# Engineering a nanobody against ribosomal protein uL22

The target was large ribosomal subunit protein uL22 from Fokinia: MQNKIAVAKSAPIKTSAFKASLVLSLVRGLDVHAALLQLQFSRKKIAYDVHKLVRSAIANAEHNCNMDVDRLYISKILVNHAFYLKRFMPRAKGRANRIMKPFSRICLELSERQI

The starting binder was a 124-residue nanobody: QVQLQESGGGLEQAGDSLRLSCAASGLPASTYSSGWFRQAPGKEREFVAYISASSGRTYYTNSVKGRFTISRDNAKNTVYLQMNSLKPEDTAVYYCARKRSGSYIIFEEYYHYWGQGTQVTVSS

Co-folded model of the target and the binder:
Amino acid sequence: MQNKIAVAKSAPIKTSAFKASLVLSLVRGLDVHAALLQLQFSRKKIAYDVHKLVRSAIANAEHNCNMDVDRLYISKILVNHAFYLKRFMPRAKGRANRIMKPFSRICLELSERQI
Amino acid sequence: QVQLQESGGGLEQAGDSLRLSCAASGLPASTYSSGWFRQAPGKEREFVAYISASSGRTYYTNSVKGRFTISRDNAKNTVYLQMNSLKPEDTAVYYCARKRSGSYIIFEEYYHYWGQGTQVTVSS
Repeated sequence: MQNKIAVAKSAPIKTSAFKASLVLSLVRGLDVHAALLQLQFSRKKIAYDVHKLVRSAIANAEHNCNMDVDRLYISKILVNHAFYLKRFMPRAKGRANRIMKPFSRICLELSERQI
Repeated sequence: QVQLQESGGGLEQAGDSLRLSCAASGLPASTYSSGWFRQAPGKEREFVAYISASSGRTYYTNSVKGRFTISRDNAKNTVYLQMNSLKPEDTAVYYCARKRSGSYIIFEEYYHYWGQGTQVTVSS
């Protein structure tokens, strides 16, 4: 019997993989409704991006996979480094600072709970 | 004709309990998921509780978790909100609402059927 899954992948998000993984640990394995409630009240900036990604995965599950949203849970989350955005800013005369801004990708999977 | 009617509101003291009922004609509670929302004076209507038609799972906003319990009686097509340990902050007009099963349980725009509301007032 093939279990349905719904997948959503984010665009690159301005965050380190480590910072993202801390927020994601809070929602891994939760029912989608519980996860959205937790993300709604989080003060972390990344929680907004994760909330959008979960909503995208739910829409995919509902419209493309005909899954029952009330049975969906977050079965898998992966975070990978995407790239750095390099910046140079003049600071002192004749000197520039290099600033590295990390970006990460998040992929999550939704599964239905079985009876 | 689809109608939702809340009942059971009233004036209570802090720490008391109250049970709200939402009876419906049409929209079987076994197939339409139900939510409770509330609107305090001068505030936007906010999510309180949800019960899934298909799974029976319940979800609550943080401020009522552990104090409020949503339940249903499918034979009576009625959804209940048991409100224990009432606080003055719970003072609001309480609305029941129903939607087809689906996403976005906290967003009122996804609920297609609404009751008229019942006033709950909690004094200190």

The site was mostly helical, combining nonpolar target residues such as Leu37 and Ile58 with the acidic Asp31, Asp68 and Asp70. The nanobody met it mainly through its CDR2 and CDR3 loops. Residues are numbered sequentially along each chain, not by an antibody scheme.

All structures and outcomes here were computed, and no binding was measured. Each trial applied one or more swaps to the incumbent, the best design up to that point, and was compared with it.

## Trial 1. Ala53Tyr/Tyr59Ile/Ile105Leu

Ala53Tyr/Tyr59Ile/Ile105Leu came out behind the starting design in the prediction. In CDR2, Ala53 had grazed target Asp70, while Tyr59 had hydrogen-bonded to target Asp31 and rested against His33 and Ala34. Ile105 in CDR3 had also touched His33. Isoleucine cannot supply tyrosine's hydroxyl, a plausible cost, but the variant could not be placed reliably and no swap was singled out.

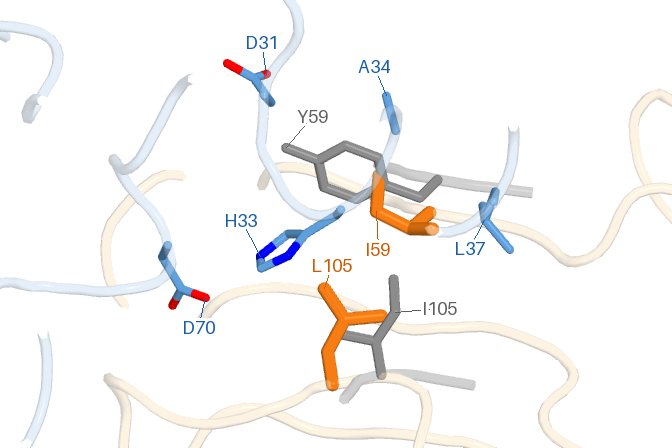
Tyr59Ile and Ile105Leu near target Asp31, His33 and Ala34, with old side chains gray, new ones orange and target residues blue. Each close-up shows one of several predicted models, with close polar atoms joined by dashes; a bond that most other predictions lack is treated as absent in the text.

## Trial 2. Ser52His

Ser52His in CDR2 reduced predicted binding. The serine had sat against target Asp70 and hydrogen-bonded to it. The variant's position was uncertain, but an imidazole ring was probably too bulky to replace a small hydroxyl so close to the carboxylate.

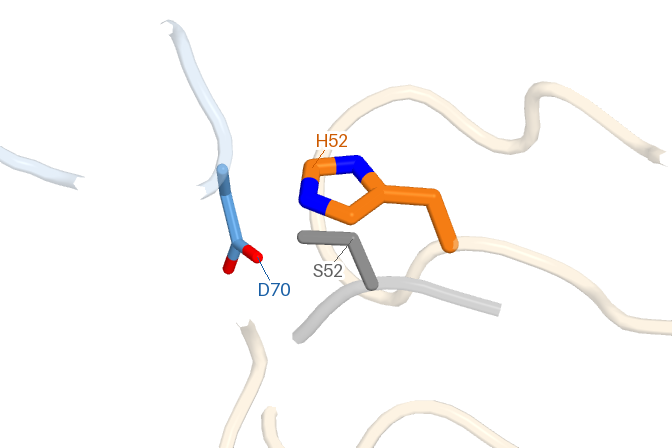
Ser52His beside target Asp70.

## Trial 3. Tyr50Lys

With Tyr50Lys in CDR2, the modelled interaction got weaker. Tyr50 had donated a hydrogen bond to target Asp70. Lysine might seem a natural partner for aspartate, yet no dependable complex emerged, suggesting that a hydroxyl held on a rigid ring suited this spot better than a flexible positive charge.

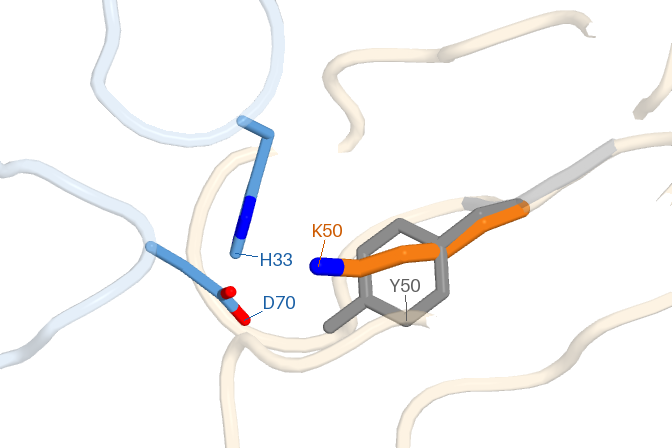
Tyr50Lys, laid onto the earlier design's pose, with target His33 and Asp70.

## Trial 4. Gly102Leu/Ile106Pro

The CDR3 pair Gly102Leu/Ile106Pro was predicted to be damaging. Gly102 had skimmed target His33, Glu62, Val69 and Asp70, and Ile106 had lain against Leu37 and Gln40. The new arrangement was unresolved. Leucine may have crowded the space left by glycine, or proline may have distorted the loop.

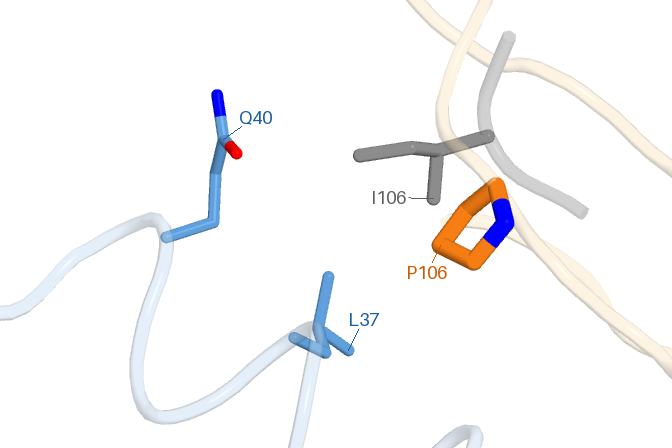
Ile106Pro near target Leu37 and Gln40.

## Trial 5. Arg57Ser/Ser101Pro/Ile105Gly

Predicted binding fell with Arg57Ser/Ser101Pro/Ile105Gly. Arg57 in CDR2 had formed a salt bridge with target Asp31, although it lay near the like-charged Arg113. In CDR3, Ser101 had hydrogen-bonded to target Asp70 and Ile105 had touched His33. The swaps removed the groups behind these contacts, and the binder had no trustworthy placement.

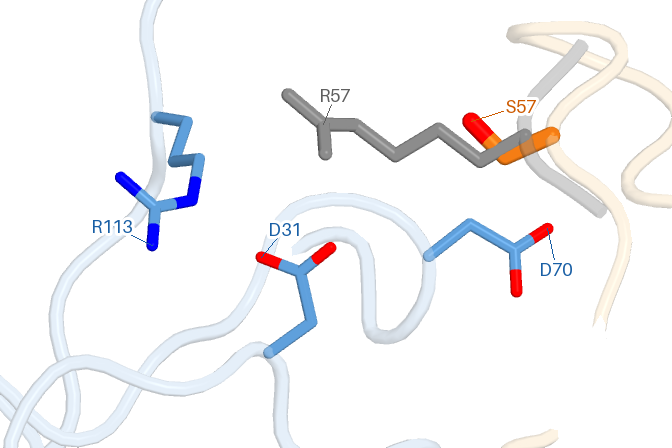
Arg57Ser with target Asp31, Asp70 and Arg113.

## Trial 6. Ser55Asn/Tyr59Glu/Tyr104Pro

Ser55Asn/Tyr59Glu/Tyr104Pro fell behind in the prediction. Ser55 in CDR2 had only brushed target Asp70, but Tyr59 had bonded to Asp31, and Tyr104 in CDR3 had leaned on target Arg55 and hydrogen-bonded to its backbone. With the complex poorly defined, losing the rings and bringing a negative charge toward Asp31 were both possible causes.

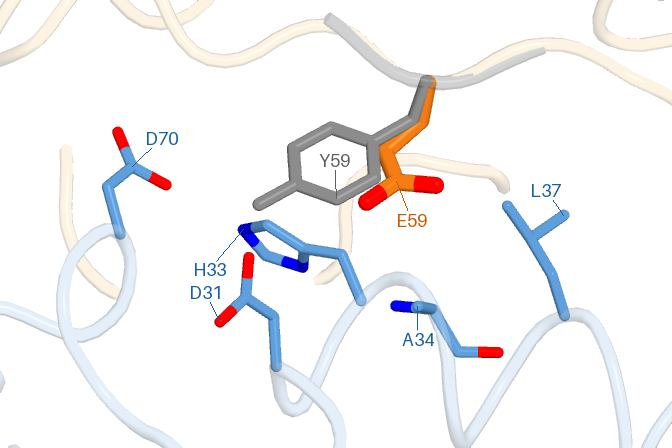
Tyr59Glu, laid onto the earlier design's pose, near target Asp31, His33 and Ala34.

## Trial 7. Ser55Thr

Ser55Thr was predicted to be advantageous and gave a new incumbent. Where the binder's serine had hardly reached target Asp70, threonine fitted against it. The added methyl group probably filled a small gap while preserving the hydroxyl. Elsewhere, binder Ser103 lost its contact with target Ile58.

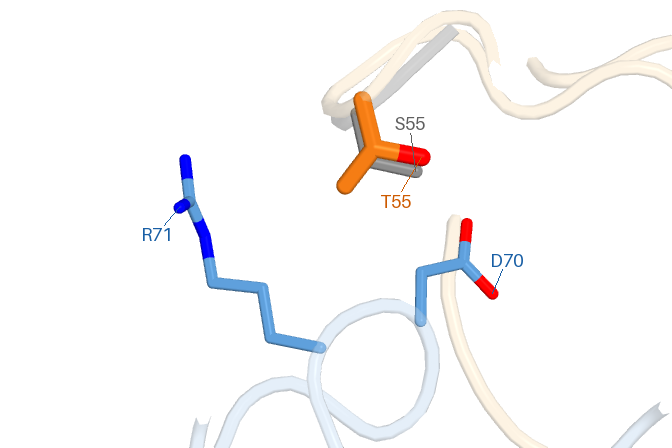
Ser55Thr beside target Asp70 and Arg71.

## Trial 8. Ser54Glu

Ser54Glu in CDR2 made the modelled interaction much weaker. Ser54 had hydrogen-bonded to target Asp68. No reliable structure resulted, but glutamate is longer, cannot ordinarily donate that bond, and would be repelled by nearby aspartates.

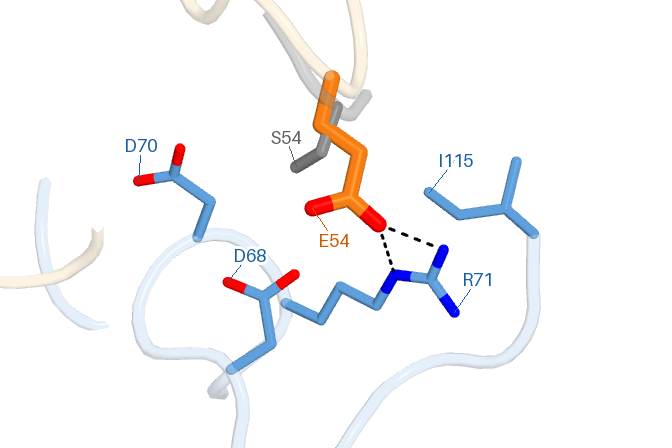
Ser54Glu near target Asp68, Asp70 and Arg71.

## Trial 9. Arg57His/Tyr104Trp

Arg57His/Tyr104Trp reduced predicted binding. The shorter histidine made only glancing contact with target Asp31, in place of arginine's salt bridge. Tryptophan stayed against target Arg55 and reached Leu36, but lacked tyrosine's hydrogen bond to the Arg55 backbone. The extra nonpolar contact apparently did not repay the polar losses, whose separate costs were unknown.

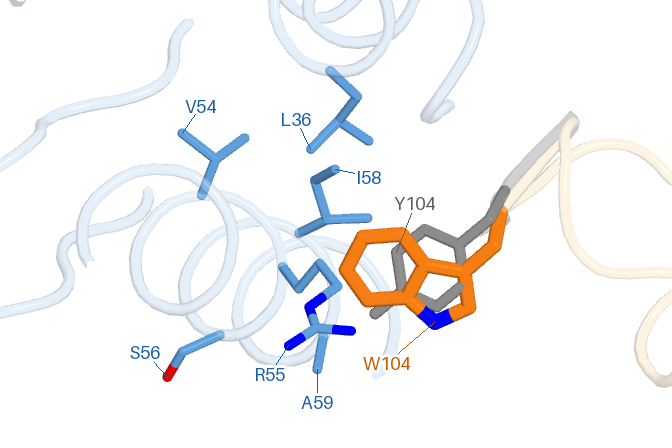
Tyr104Trp among target Leu36, Arg55 and Ile58.

## Trial 10. Ser54Tyr/Ile105Gly

Ser54Tyr/Ile105Gly came out far behind in the prediction, leaving the binder's placement in doubt. Tyrosine put a large ring where serine had bonded to target Asp68, and glycine removed the side chain that had met target His33. Either could have been responsible.

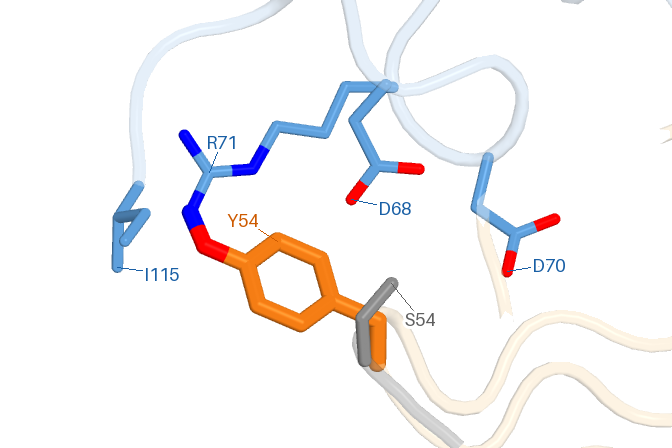
Ser54Tyr near target Asp68, Asp70 and Arg71.

## Trial 11. Tyr50His/Tyr104Arg

Predicted binding dropped sharply with Tyr50His/Tyr104Arg. Tyr50 had both touched and hydrogen-bonded to target Asp70, and Tyr104 had engaged target Arg55. The new contacts could not be established. Histidine may have been too short to reach Asp70, while arginine risked repulsion from Arg55.

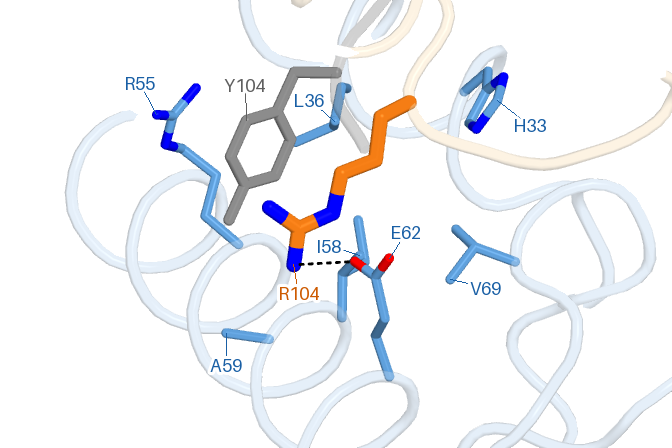
Tyr104Arg with target Leu36, Arg55, Ile58 and Glu62.

## Trial 12. Lys99Ile/Ser103Arg/His112Asp

The modelled interaction got stronger with Lys99Ile/Ser103Arg/His112Asp, and all three CDR3 swaps were carried forward. Ser103 had lightly touched target His33, Glu62 and Val69, whereas the longer arginine lay against Ala59 and formed a salt bridge with Glu62. Binder Ser101 lost its bond to target Asp70.

Positions 99 and 112 made no consistent target contact before or after. The salt bridge was therefore an attractive explanation, but indirect effects on the loop could not be excluded.

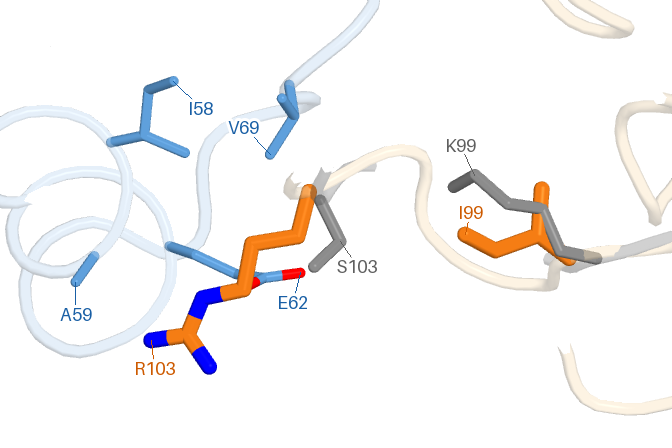
Ser103Arg and Lys99Ile, with target Ile58, Ala59, Glu62 and Val69.

## Trial 13. Ile105Phe/Ile106Leu

Ile105Phe/Ile106Leu was predicted to be severely damaging. Ile105 had rested on target His33, and Ile106 on Leu37 and Gln40. Both replacements were hydrophobic, yet the complex became uncertain. Shape may have mattered, particularly phenylalanine's added bulk, although the swaps were not separated.

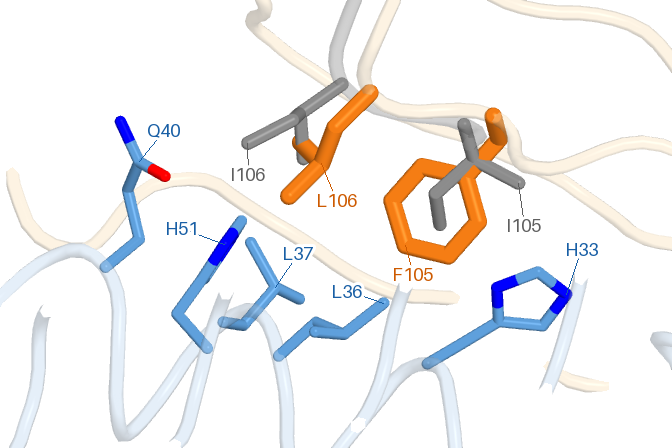
Ile105Phe and Ile106Leu near target His33, Leu37 and Gln40.

## Trial 14. Ser54Tyr

Ser54Tyr alone greatly reduced predicted binding, with no credible placement for the binder. The swap thus did not need Ile105Gly, its partner in trial 10, to do harm. Since both glutamate and neutral tyrosine fared badly, the position probably required a small hydrogen-bond donor facing target Asp68.

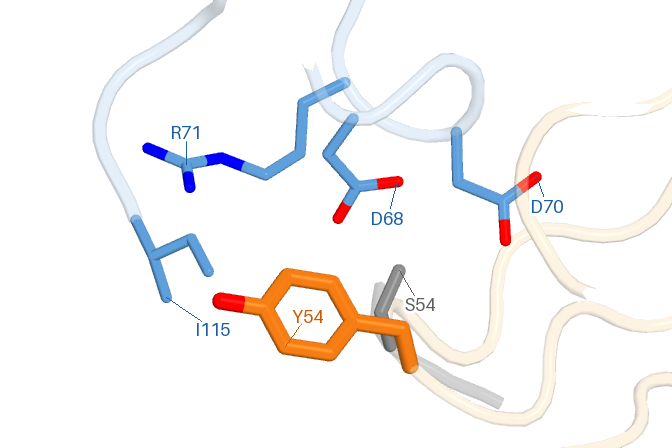
Ser54Tyr with target Asp68, Asp70, Arg71 and Ile115.

## Trial 15. Tyr50Leu/Thr55Gly/Ile106Met

With Tyr50Leu/Thr55Gly/Ile106Met, the modelled interaction became far weaker. Tyr50 had bonded to target Asp70, Thr55 had by now nestled against Asp70 and Arg71, and Ile106 had met Leu37 and Gln40. The resulting geometry was unreliable, but stripping a hydroxyl and a side chain from around Asp70 offered a plausible explanation.

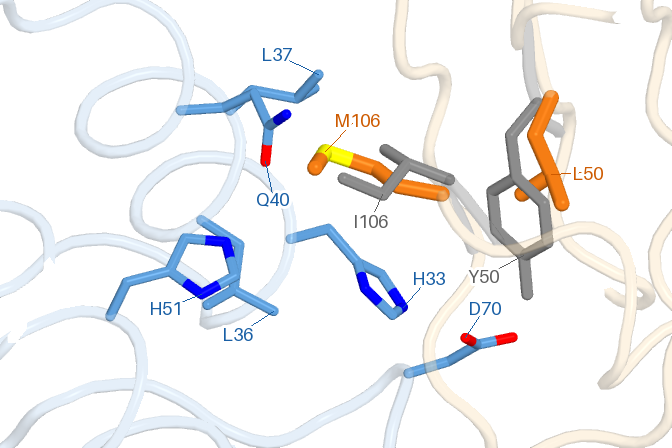
Ile106Met and Tyr50Leu, laid onto the earlier design's pose, near target Leu37, Gln40 and Asp70.

## Trial 16. Arg57His/Tyr59Ser/Ser101His

Arg57His/Tyr59Ser/Ser101His finished well behind the incumbent in the prediction. Arg57 and Tyr59 had both bonded to target Asp31, and Ser101 had found a new hydrogen-bond partner in target Glu62. No clear binding arrangement survived. The shorter residues at 57 and 59 may have left Asp31 unpartnered, and histidine at 101 may have added crowding.

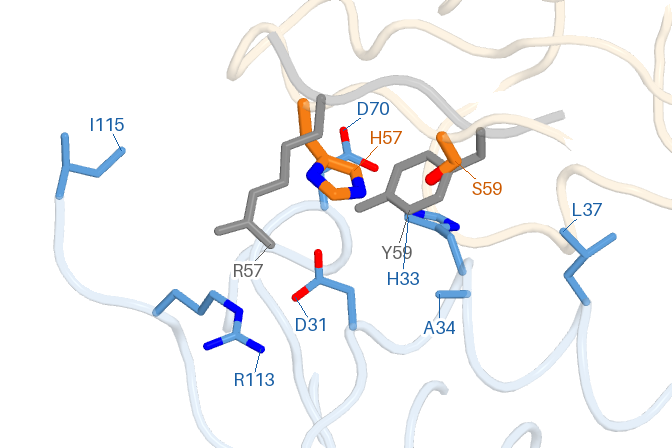
Tyr59Ser and Arg57His near target Asp31, His33, Ala34 and Arg113.

## Trial 17. Ile106Leu/Phe107Gly

Ile106Leu/Phe107Gly improved predicted binding and became the incumbent. Leucine kept isoleucine's contacts with target Leu37 and Gln40 and added Leu36. Phe107 had by then only grazed target His51 and Arg55, and glycine made no lasting contact.

Their neighbours also shifted. Binder Tyr104 gained contact with target Leu36 and His51, giving up Ile58 and its bond to the Arg55 backbone, while binder Tyr110 gained a hydrogen bond to Arg55. Removing the ring may have let CDR3 resettle. Given trial 13, Ile106Leu could not be credited independently of its context.

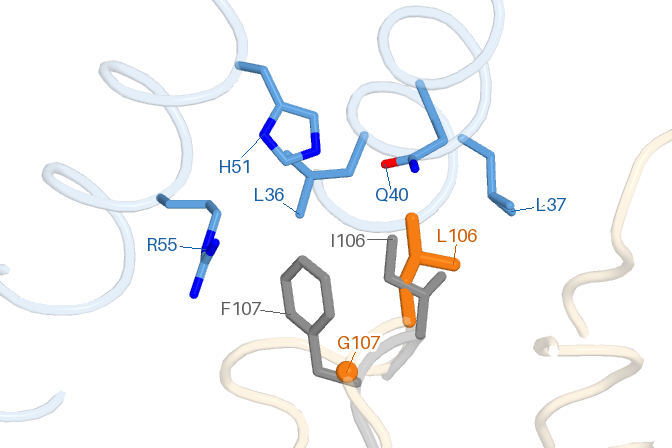
Ile106Leu and Phe107Gly with target Leu36, Leu37, Gln40, His51 and Arg55.

## Trial 18. Ser101Pro

Ser101Pro weakened the modelled interaction and was not kept. Serine had hydrogen-bonded to target Glu62, which proline merely brushed. Proline has no hydroxyl and restricts the backbone, and either property could account for the loss.

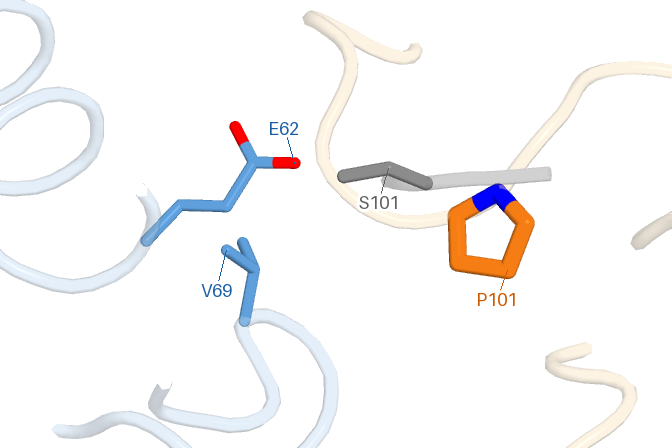
Ser101Pro beside target Glu62 and Val69.

## The resulting design

The best design came from trial 17 and carried Ser55Thr/Lys99Ile/Ser103Arg/Ile106Leu/Phe107Gly/His112Asp. It came out far ahead of the start in the prediction, with a confidently modelled interface.

Its sequence was: QVQLQESGGGLEQAGDSLRLSCAASGLPASTYSSGWFRQAPGKEREFVAYISASTGRTYYTNSVKGRFTISRDNAKNTVYLQMNSLKPEDTAVYYCARIRSGRYILGEEYYDYWGQGTQVTVSS

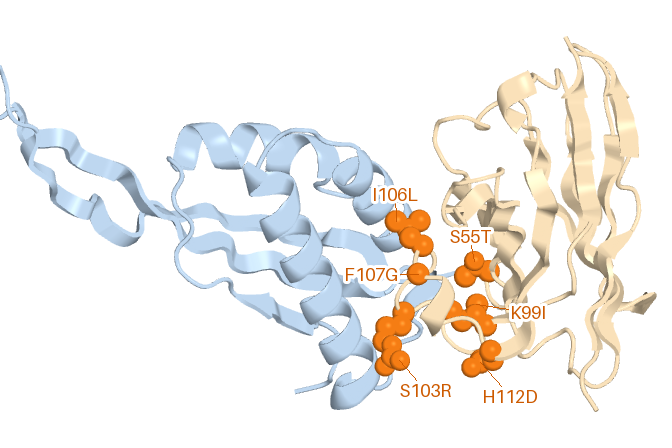
The final complex, with the target pale blue, the binder pale orange and side chains that differ from the start shown as orange spheres.

## What the target wants from a binder

The predictions favored hydroxyl donors facing the target's acidic residues. Binder Ser33, Tyr50 and Ser52 bonded to Asp70, Ser54 to Asp68, and Ser101 to Glu62, while Thr55 fitted against Asp70 and Arg71. Target Asp31 was served by the long, positive Arg57 and by Tyr59, whose ring also covered His33 and Ala34.

On the helices, the predictions favored nonpolar side chains of suitable shape: binder Ile105 against target His33, Leu106 against Leu36, Leu37 and Gln40, and framework Phe47 against Leu37. Binder Tyr104 lay against target Leu36, His51 and Arg55 and hydrogen-bonded to Gln40, and Tyr110 bonded to Arg55. Position 107 needed no ring alongside Leu106. Arg103 was retained, but its salt bridge was not among the final contacts, so its role remained uncertain.

The clearest swaps to avoid, each predicted to be damaging alone, were lysine at 50, histidine at 52, glutamate or tyrosine at 54, and proline at 101. Replacing Arg57, Tyr59, Tyr104 or Ile105 also accompanied predicted losses, though only in combination with other swaps.